# Editing a minibinder against a SnoaL-like domain protein

A tryptophan on the last strand of the target, a SnoaL-like domain protein from Marinomonas, marked one side of the site. A helix bearing histidine and glutamines formed another. The 93-residue starting binder laid two strands against that helix and reached the rest with loops.

Target: MNILALSDDEIRDLAEQIWGDMVKGANSKDWALYSKYMLPESADEQARAAVEHQWQYSKMFTSLTEEREFLSVLRQGDHVVVLWKQWSSKVEGDFLVMLYLKSIADEVKVIGSWIR

Starting binder: SEEEVVRPIERAAEEVAREEGLKYSLLLVRKAGRLTVFVFLWDENDFPVAGVAVPVPEQRAENVEERLKRLLRRLLASGEFGPLNIPTLTEND

This is the structural model for those sequences.
Amino acid sequence: MNILALSDDEIRDLAEQIWGDMVKGANSKDWALYSKYMLPESADEQARAAVEHQWQYSKMFTSLTEEREFLSVLRQGDHVVVLWKQWSSKVEGDFLVMLYLKSIADEVKVIGSWIR
Amino acid sequence: SEEEVVRPIERAAEEVAREEGLKYSLLLVRKAGRLTVFVFLWDENDFPVAGVAVPVPEQRAENVEERLKRLLRRLLASGEFGPLNIPTLTEND
């Protein structure tokens, strides 16, 4: 599957499943679920330790709401960036999620994630 | 020693955090005989606003404190940091 060849709606549907699993993983502190769509080499022991450290410290990252507002799909070279307005149940405000997705060996992988 | 390597990293984190009214944390990760020190800066809502991986001993000991402060300040200004996108301090920083 080449994500760049998909329509915006098709990309959104994939990204909603991926980010939804990442939200569930973060809220339950479940690394396997959070990292499900990462490249194996990116989901190493250091990445896990760094993410779990952030979960232990940040109530925002572990209390993300299931509700979110889709904003856009951006096509940037060999990958796409999917944007949402995300909320937390414990921290007031609107947060921007940027999820970076790329097709590698016909599978869609997470190659980056920001929340600001 | 490990303490000698970590001390300038902690000094850099503490100084930048103090300047910006932030908190800091360090995480030491040991893998295959290599130590990596992660530095995070946190705002008052415990939102991570900067993070850097400092591999040790692959970093030059000289100027590590100043290079780390410079990178942390850049990340605070640019917003290039993310939970899965933690830049690594390199000898070119």

All structures and binding changes were computed, not measured. Each design was made from, and compared with, the best so far: the incumbent. Edited residues belong to the binder, and their contact partners to the target.

Design 1. With Thr36His and Phe38Leu, the target was predicted to be held more weakly. On the second strand, histidine lost threonine's hydrogen bond to Gln46, while leucine kept Gln46 but no longer reached Ala50. Either loss could have mattered, and the starting binder remained the incumbent.

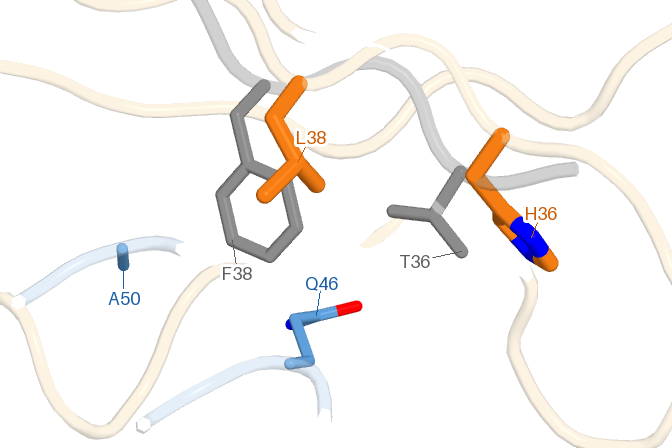
Thr36His and Phe38Leu beside target Gln46 and Ala50, with old side chains gray, new ones orange and target residues blue. The close-ups each come from a single predicted structure, whose polar contacts are dashed; the description keeps to bonds found in a majority of the models.

Design 2. The Leu84Ile variant's predicted affinity was higher, and it became the incumbent. This loop residue kept Tyr34, Met38 and Ser113 and added Gly112, while binder Asn85 gained a hydrogen bond to the target's Ile111 backbone. Branching nearer the backbone apparently suited this partly hydrophobic patch.

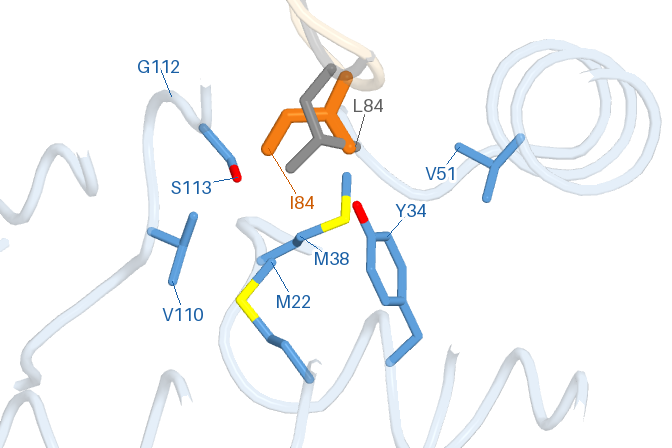
Leu84Ile among target Tyr34, Met38, Gly112 and Ser113.

Design 3. As for Ser25Thr and Phe47Ile, modelled binding improved, and both were kept. On the first strand, threonine preserved serine's His53 hydrogen bond and Tyr57 contact. In the loop, isoleucine kept Met60 but traded Phe61, Ile115 and Arg116 for Phe95. Neither edit could be credited alone.

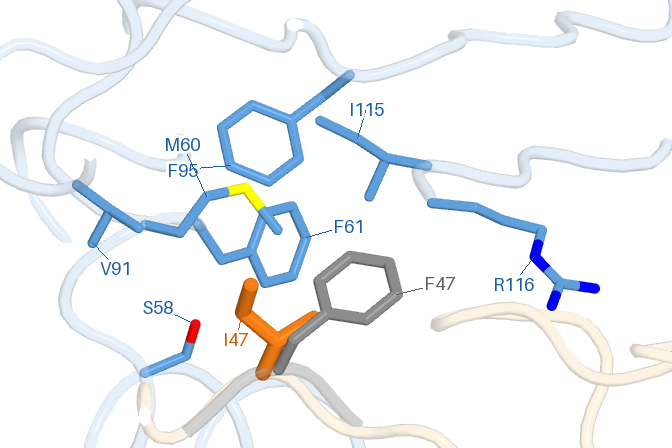
Phe47Ile near target Met60, Phe61 and Phe95.

Design 4. Adopting Leu26Asn and Asp46Asn was expected to loosen the hold. Position 26 still only grazed His53, and the backbone at 46 still bonded to Ser58, so the contacts left the result unexplained.

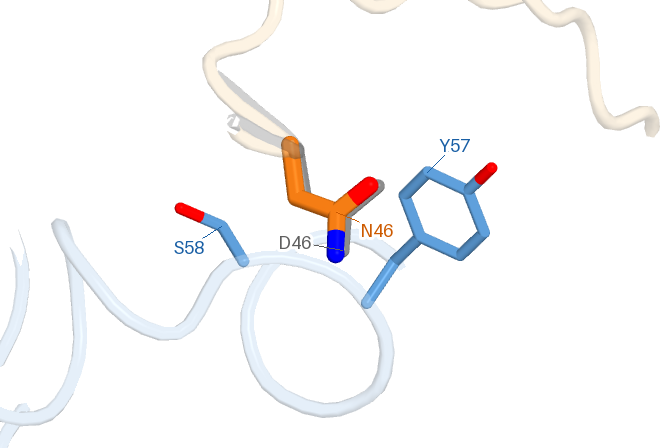
Asp46Asn beside target Tyr57 and Ser58.

Design 5. The variant carrying Ile47Leu and Ile84Val had lower computed affinity. Leucine added Ile115 and Arg116 to its partners, whereas the shorter valine lost Ser113. Fit may have counted for more than extra contacts.

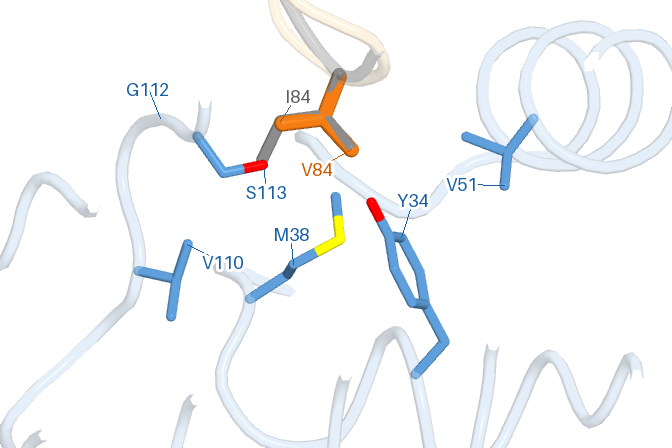
Ile84Val among target Tyr34, Met38 and Ser113.

Design 6. With Phe40Asp and Trp42Leu, predicted binding suffered greatly. These second-strand rings had covered Ala50, His53, Gln54 and Tyr57 along the target helix. The variant could not be placed reliably, so its contacts were unknown, but losing broad aromatic surfaces was a plausible cause.

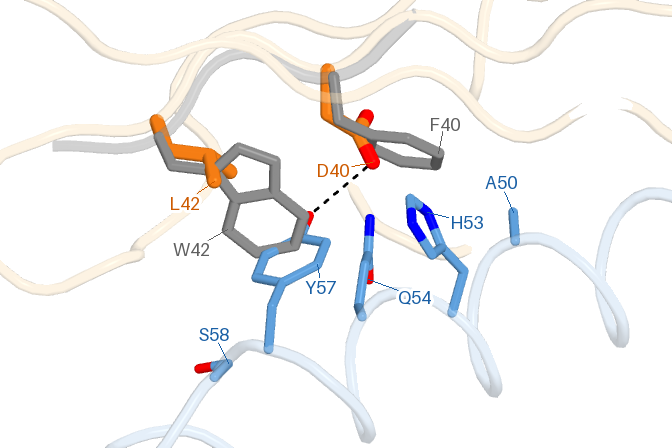
Phe40Asp and Trp42Leu with target Ala50, His53, Gln54 and Tyr57.

Design 7. Given Thr25Lys and Gly79Tyr, the modelled grip was far weaker. Lysine kept Tyr57 but lost the His53 hydrogen bond. Tyrosine lay against Trp114 and Arg116, without glycine's backbone bond to Arg116. The new packing perhaps failed to repay those polar losses.

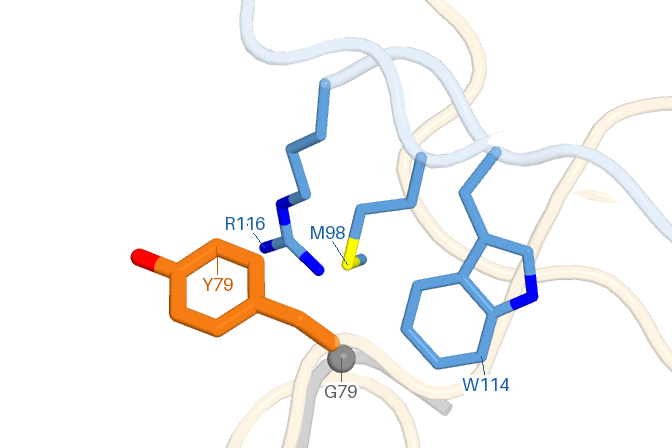
Gly79Tyr near target Trp114 and Arg116.

Design 8. For Phe81Tyr and Gly82Ser, predicted affinity was far higher, giving a new incumbent. Phenylalanine had made a backbone bond to Trp114; tyrosine hydrogen-bonded to Gln54, rested against Gln54 and Phe61, and paired backbones with Ile115. Where glycine had hardly made contact, serine bonded to the Ser113 backbone and met Trp114. Together, the added hydroxyls probably helped fasten this loop between the target's helix and strand.

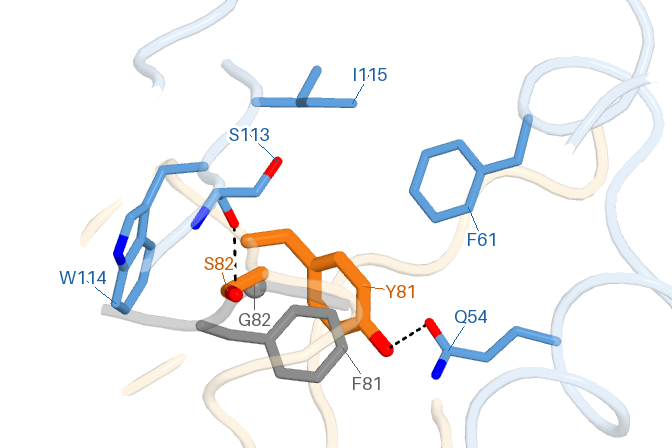
Phe81Tyr and Gly82Ser with target Gln54, Phe61, Ser113, Trp114 and Ile115.

Design 9. In the case of Ile47Val and Asn85Gly, computed binding fell sharply. Valine retained Met60 and Val91 but fell short of Phe95. Glycine, lacking an amide side chain, gave up bonds to the Ile111 and Ser113 backbones, along with the Trp114 contact.

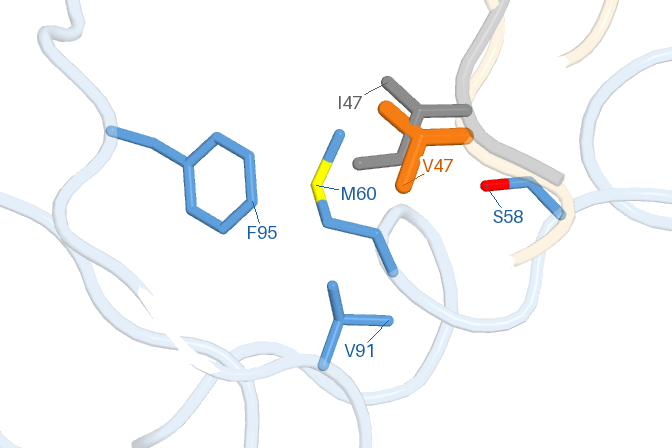
Ile47Val near target Met60, Val91 and Phe95.

Design 10. With Leu27Tyr, the target was expected to be held much more weakly. This first-strand position still touched Ala49 and His53, but binder Val29 lost target Gln46, and binder Asp46 its bond to target Ser58. The larger ring may have shifted the sheet.

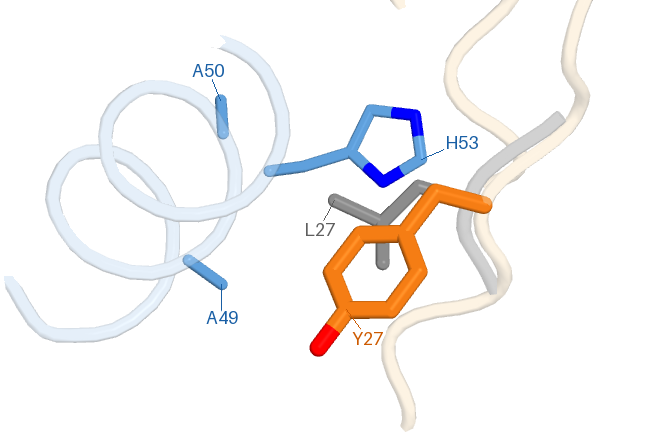
Leu27Tyr beside target Ala49, Ala50 and His53.

Design 11. The Thr25Val and Asp46His variant had far lower predicted affinity and no dependable placement. Threonine had hydrogen-bonded to His53, and the aspartate's backbone to Ser58. Valine resembles threonine without its hydroxyl, suggesting one cause, though histidine could have contributed.

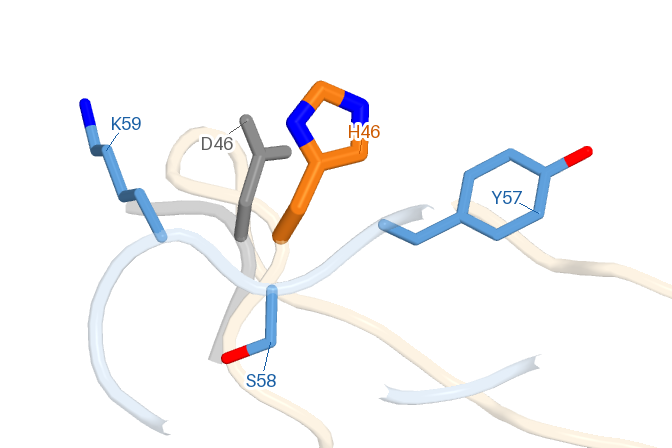
Asp46His, overlaid on the earlier design's pose, with target Tyr57, Ser58 and Lys59.

Design 12. As for Phe40Leu, modelled binding suffered. Leucine maintained contact with His53 and Gln54 but missed Ala50. The small alanine likely left room on the helix that a ring filled better.

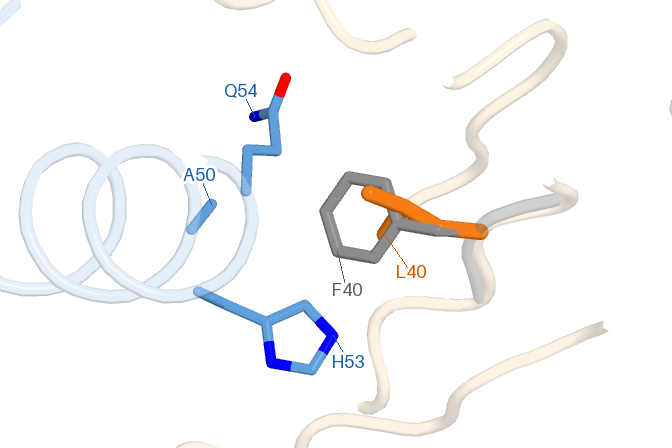
Phe40Leu beside target Ala50, His53 and Gln54.

Design 13. Introducing Glu80Lys and Ile86Tyr was predicted to weaken the hold. Lysine, like glutamate, lay against Trp114 and Arg116, while tyrosine turned glancing contacts into packing with Ala50 and a bond to Gln54. Repulsion between lysine and the target arginine may have outweighed that gain.

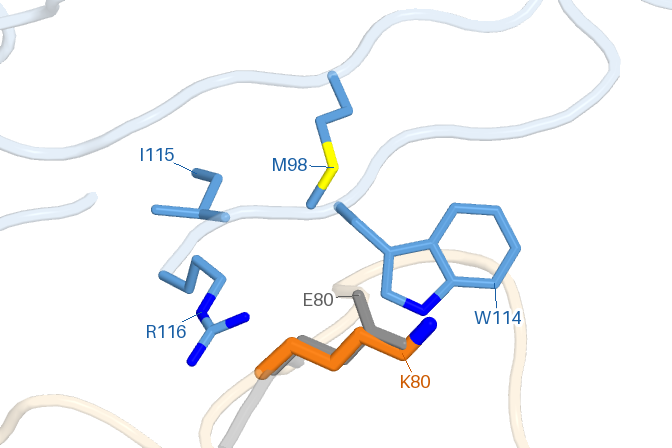
Glu80Lys near target Trp114 and Arg116.

Design 14. The variant with Tyr81Phe and Ile84Leu showed much lower computed affinity. Phenylalanine preserved the packing and Ile115 backbone pairing but lost the Gln54 hydrogen bond. Leucine added Met38, yet had already fared worse than isoleucine, so both reversions may have contributed.

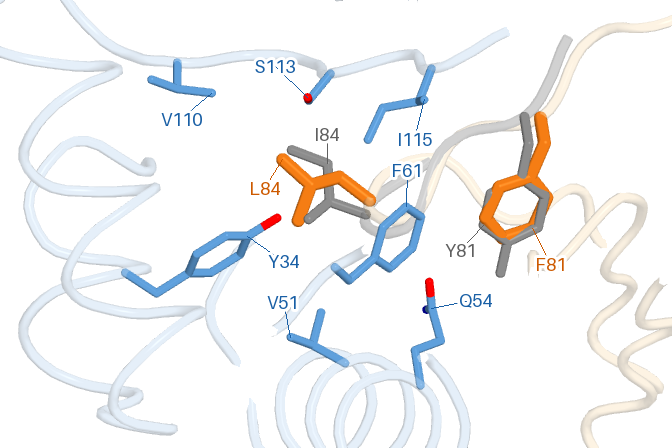
Tyr81Phe and Ile84Leu with target Tyr34, Gln54, Phe61 and Ile115.

Design 15. With Ile47Tyr, predicted binding declined. The ring kept Met60 and Phe95 and reached Phe61 and Ile115, but left Val91, and binder Asp46 lost its backbone bond to target Ser58. The extra bulk possibly displaced the loop.

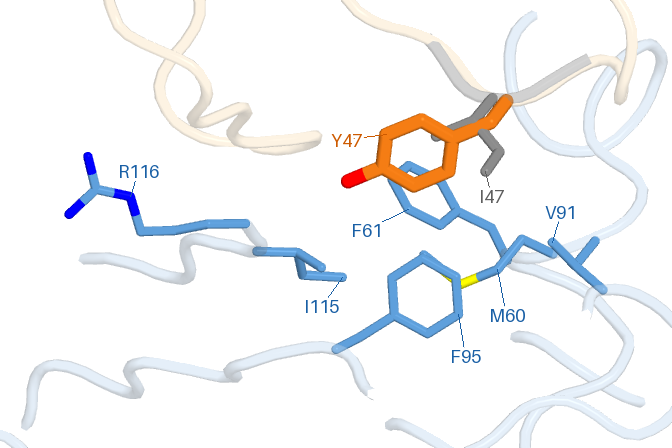
Ile47Tyr among target Met60, Phe61, Val91 and Phe95.

Design 16. With Leu27Ile and Phe38Asp in place, a far looser hold was expected. Isoleucine lost Ala49, and aspartate exchanged packing against Gln46 and Ala50 for a hydrogen bond to Gln46, while binder Thr36 lost its own. A small, charged group was probably poor cover for this helix face.

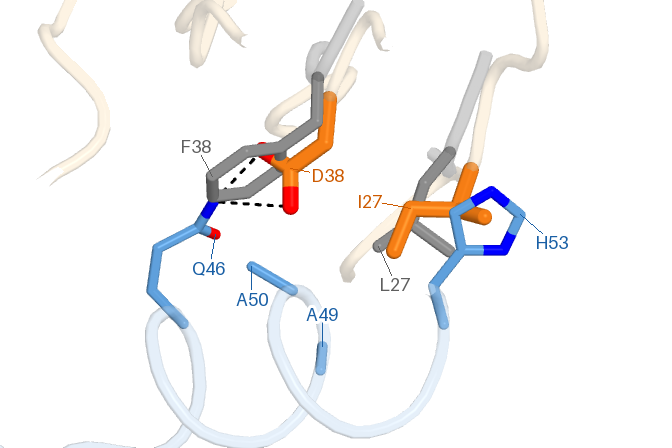
Leu27Ile and Phe38Asp beside target Gln46, Ala49, Ala50 and His53.

Design 17. The Trp42Thr and Ser82Asn variant's modelled affinity was far lower. Threonine sustained none of tryptophan's contacts with Gln54, Tyr57 and Ser58. Asparagine kept serine's partners, although neighbouring binder Asn85 lost its bond to target Ser113. The missing ring seemed the likelier cause, but was not tested alone.

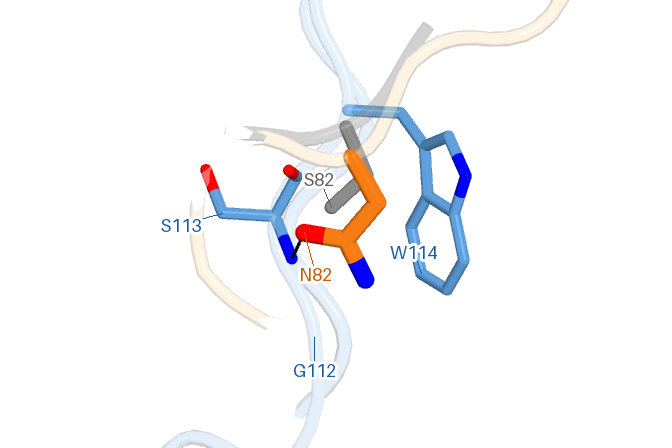
Ser82Asn near target Gly112, Ser113 and Trp114.

Design 18. On introducing Leu26Pro and Pro48Leu, computed binding dropped steeply. Position 48 left Phe61, and binder Tyr81 lost target Gln54 and Phe61, though salt bridges formed elsewhere. Position 26 remained peripheral, but proline lacks a backbone amide hydrogen and may have disturbed the strand.

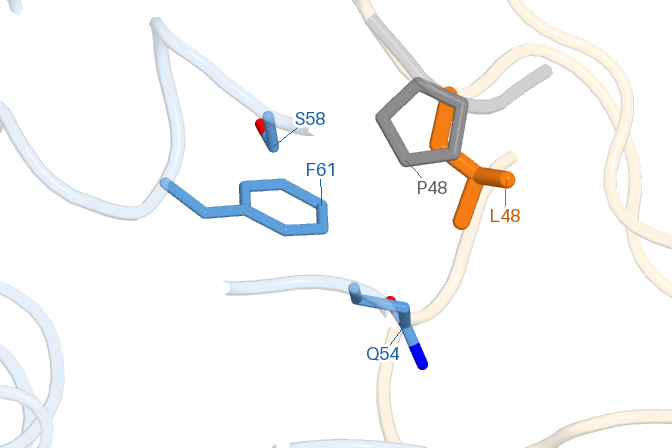
Pro48Leu near target Gln54, Ser58 and Phe61.

Design 19. Given Ile84Gln, the target was predicted to be held far more weakly. Glutamine kept Gly112 and hydrogen-bonded to Ser113 but left Tyr34, and binder Asn85 lost its bond to target Ile111. A polar amide apparently could not replace hydrophobic packing here.

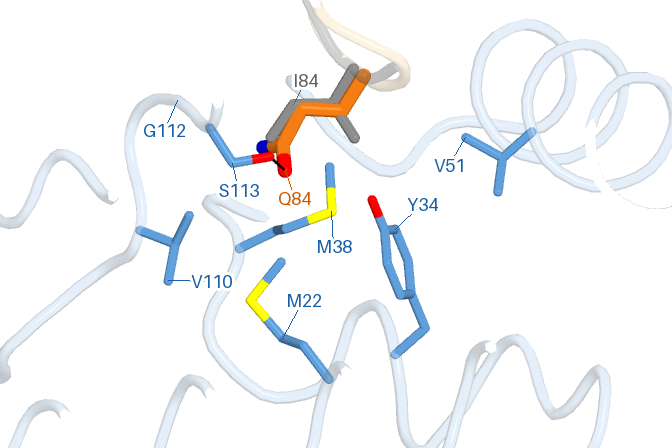
Ile84Gln among target Tyr34, Gly112 and Ser113.

The best overall was design 8, which carried Ser25Thr, Phe47Ile, Phe81Tyr, Gly82Ser and Leu84Ile. Its interface was modelled with confidence, and its predicted binding far exceeded the starting binder's.

Final binder: SEEEVVRPIERAAEEVAREEGLKYTLLLVRKAGRLTVFVFLWDENDIPVAGVAVPVPEQRAENVEERLKRLLRRLLASGEYSPINIPTLTEND

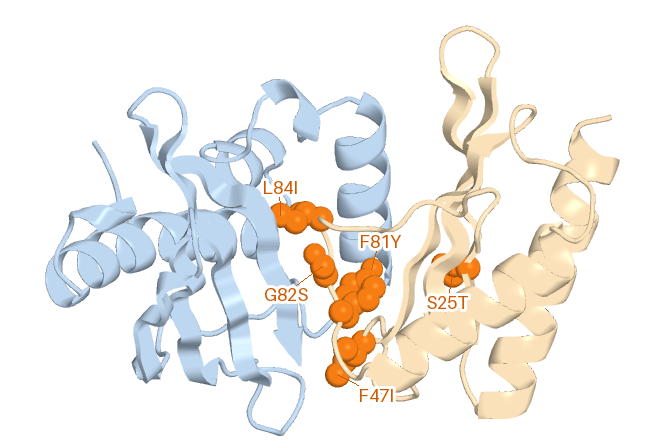
The final complex, with the target pale blue, the binder pale orange and changed side chains as orange spheres.

Along the target helix, the predictions favored broad nonpolar cover from binder Leu27, Phe38, Phe40 and Trp42. Single edits supported leucine over tyrosine at 27 and phenylalanine over leucine at 40. Paired edits suggested keeping the other rings, as well as small hydroxyl-bearing residues at 25 and 36 for target His53 and Gln46.

In the binder's loops, they favored isoleucine at 47, against target Met60, Val91 and Phe95, and at 84, against target Tyr34 and Gly112. Paired edits also pointed to hydrogen-bonding side chains: Tyr81 for target Gln54, and Ser82 and Asn85 for the target backbone beside Trp114.

The changes to avoid, on these predictions, were shrinking or charging the binder's helix-facing aromatics, placing tyrosine at 27 or 47, making 84 polar, and removing hydrogen-bonding groups. Lysine facing target Arg116 and proline within the binder's first strand were also suspect, though neither was tested alone.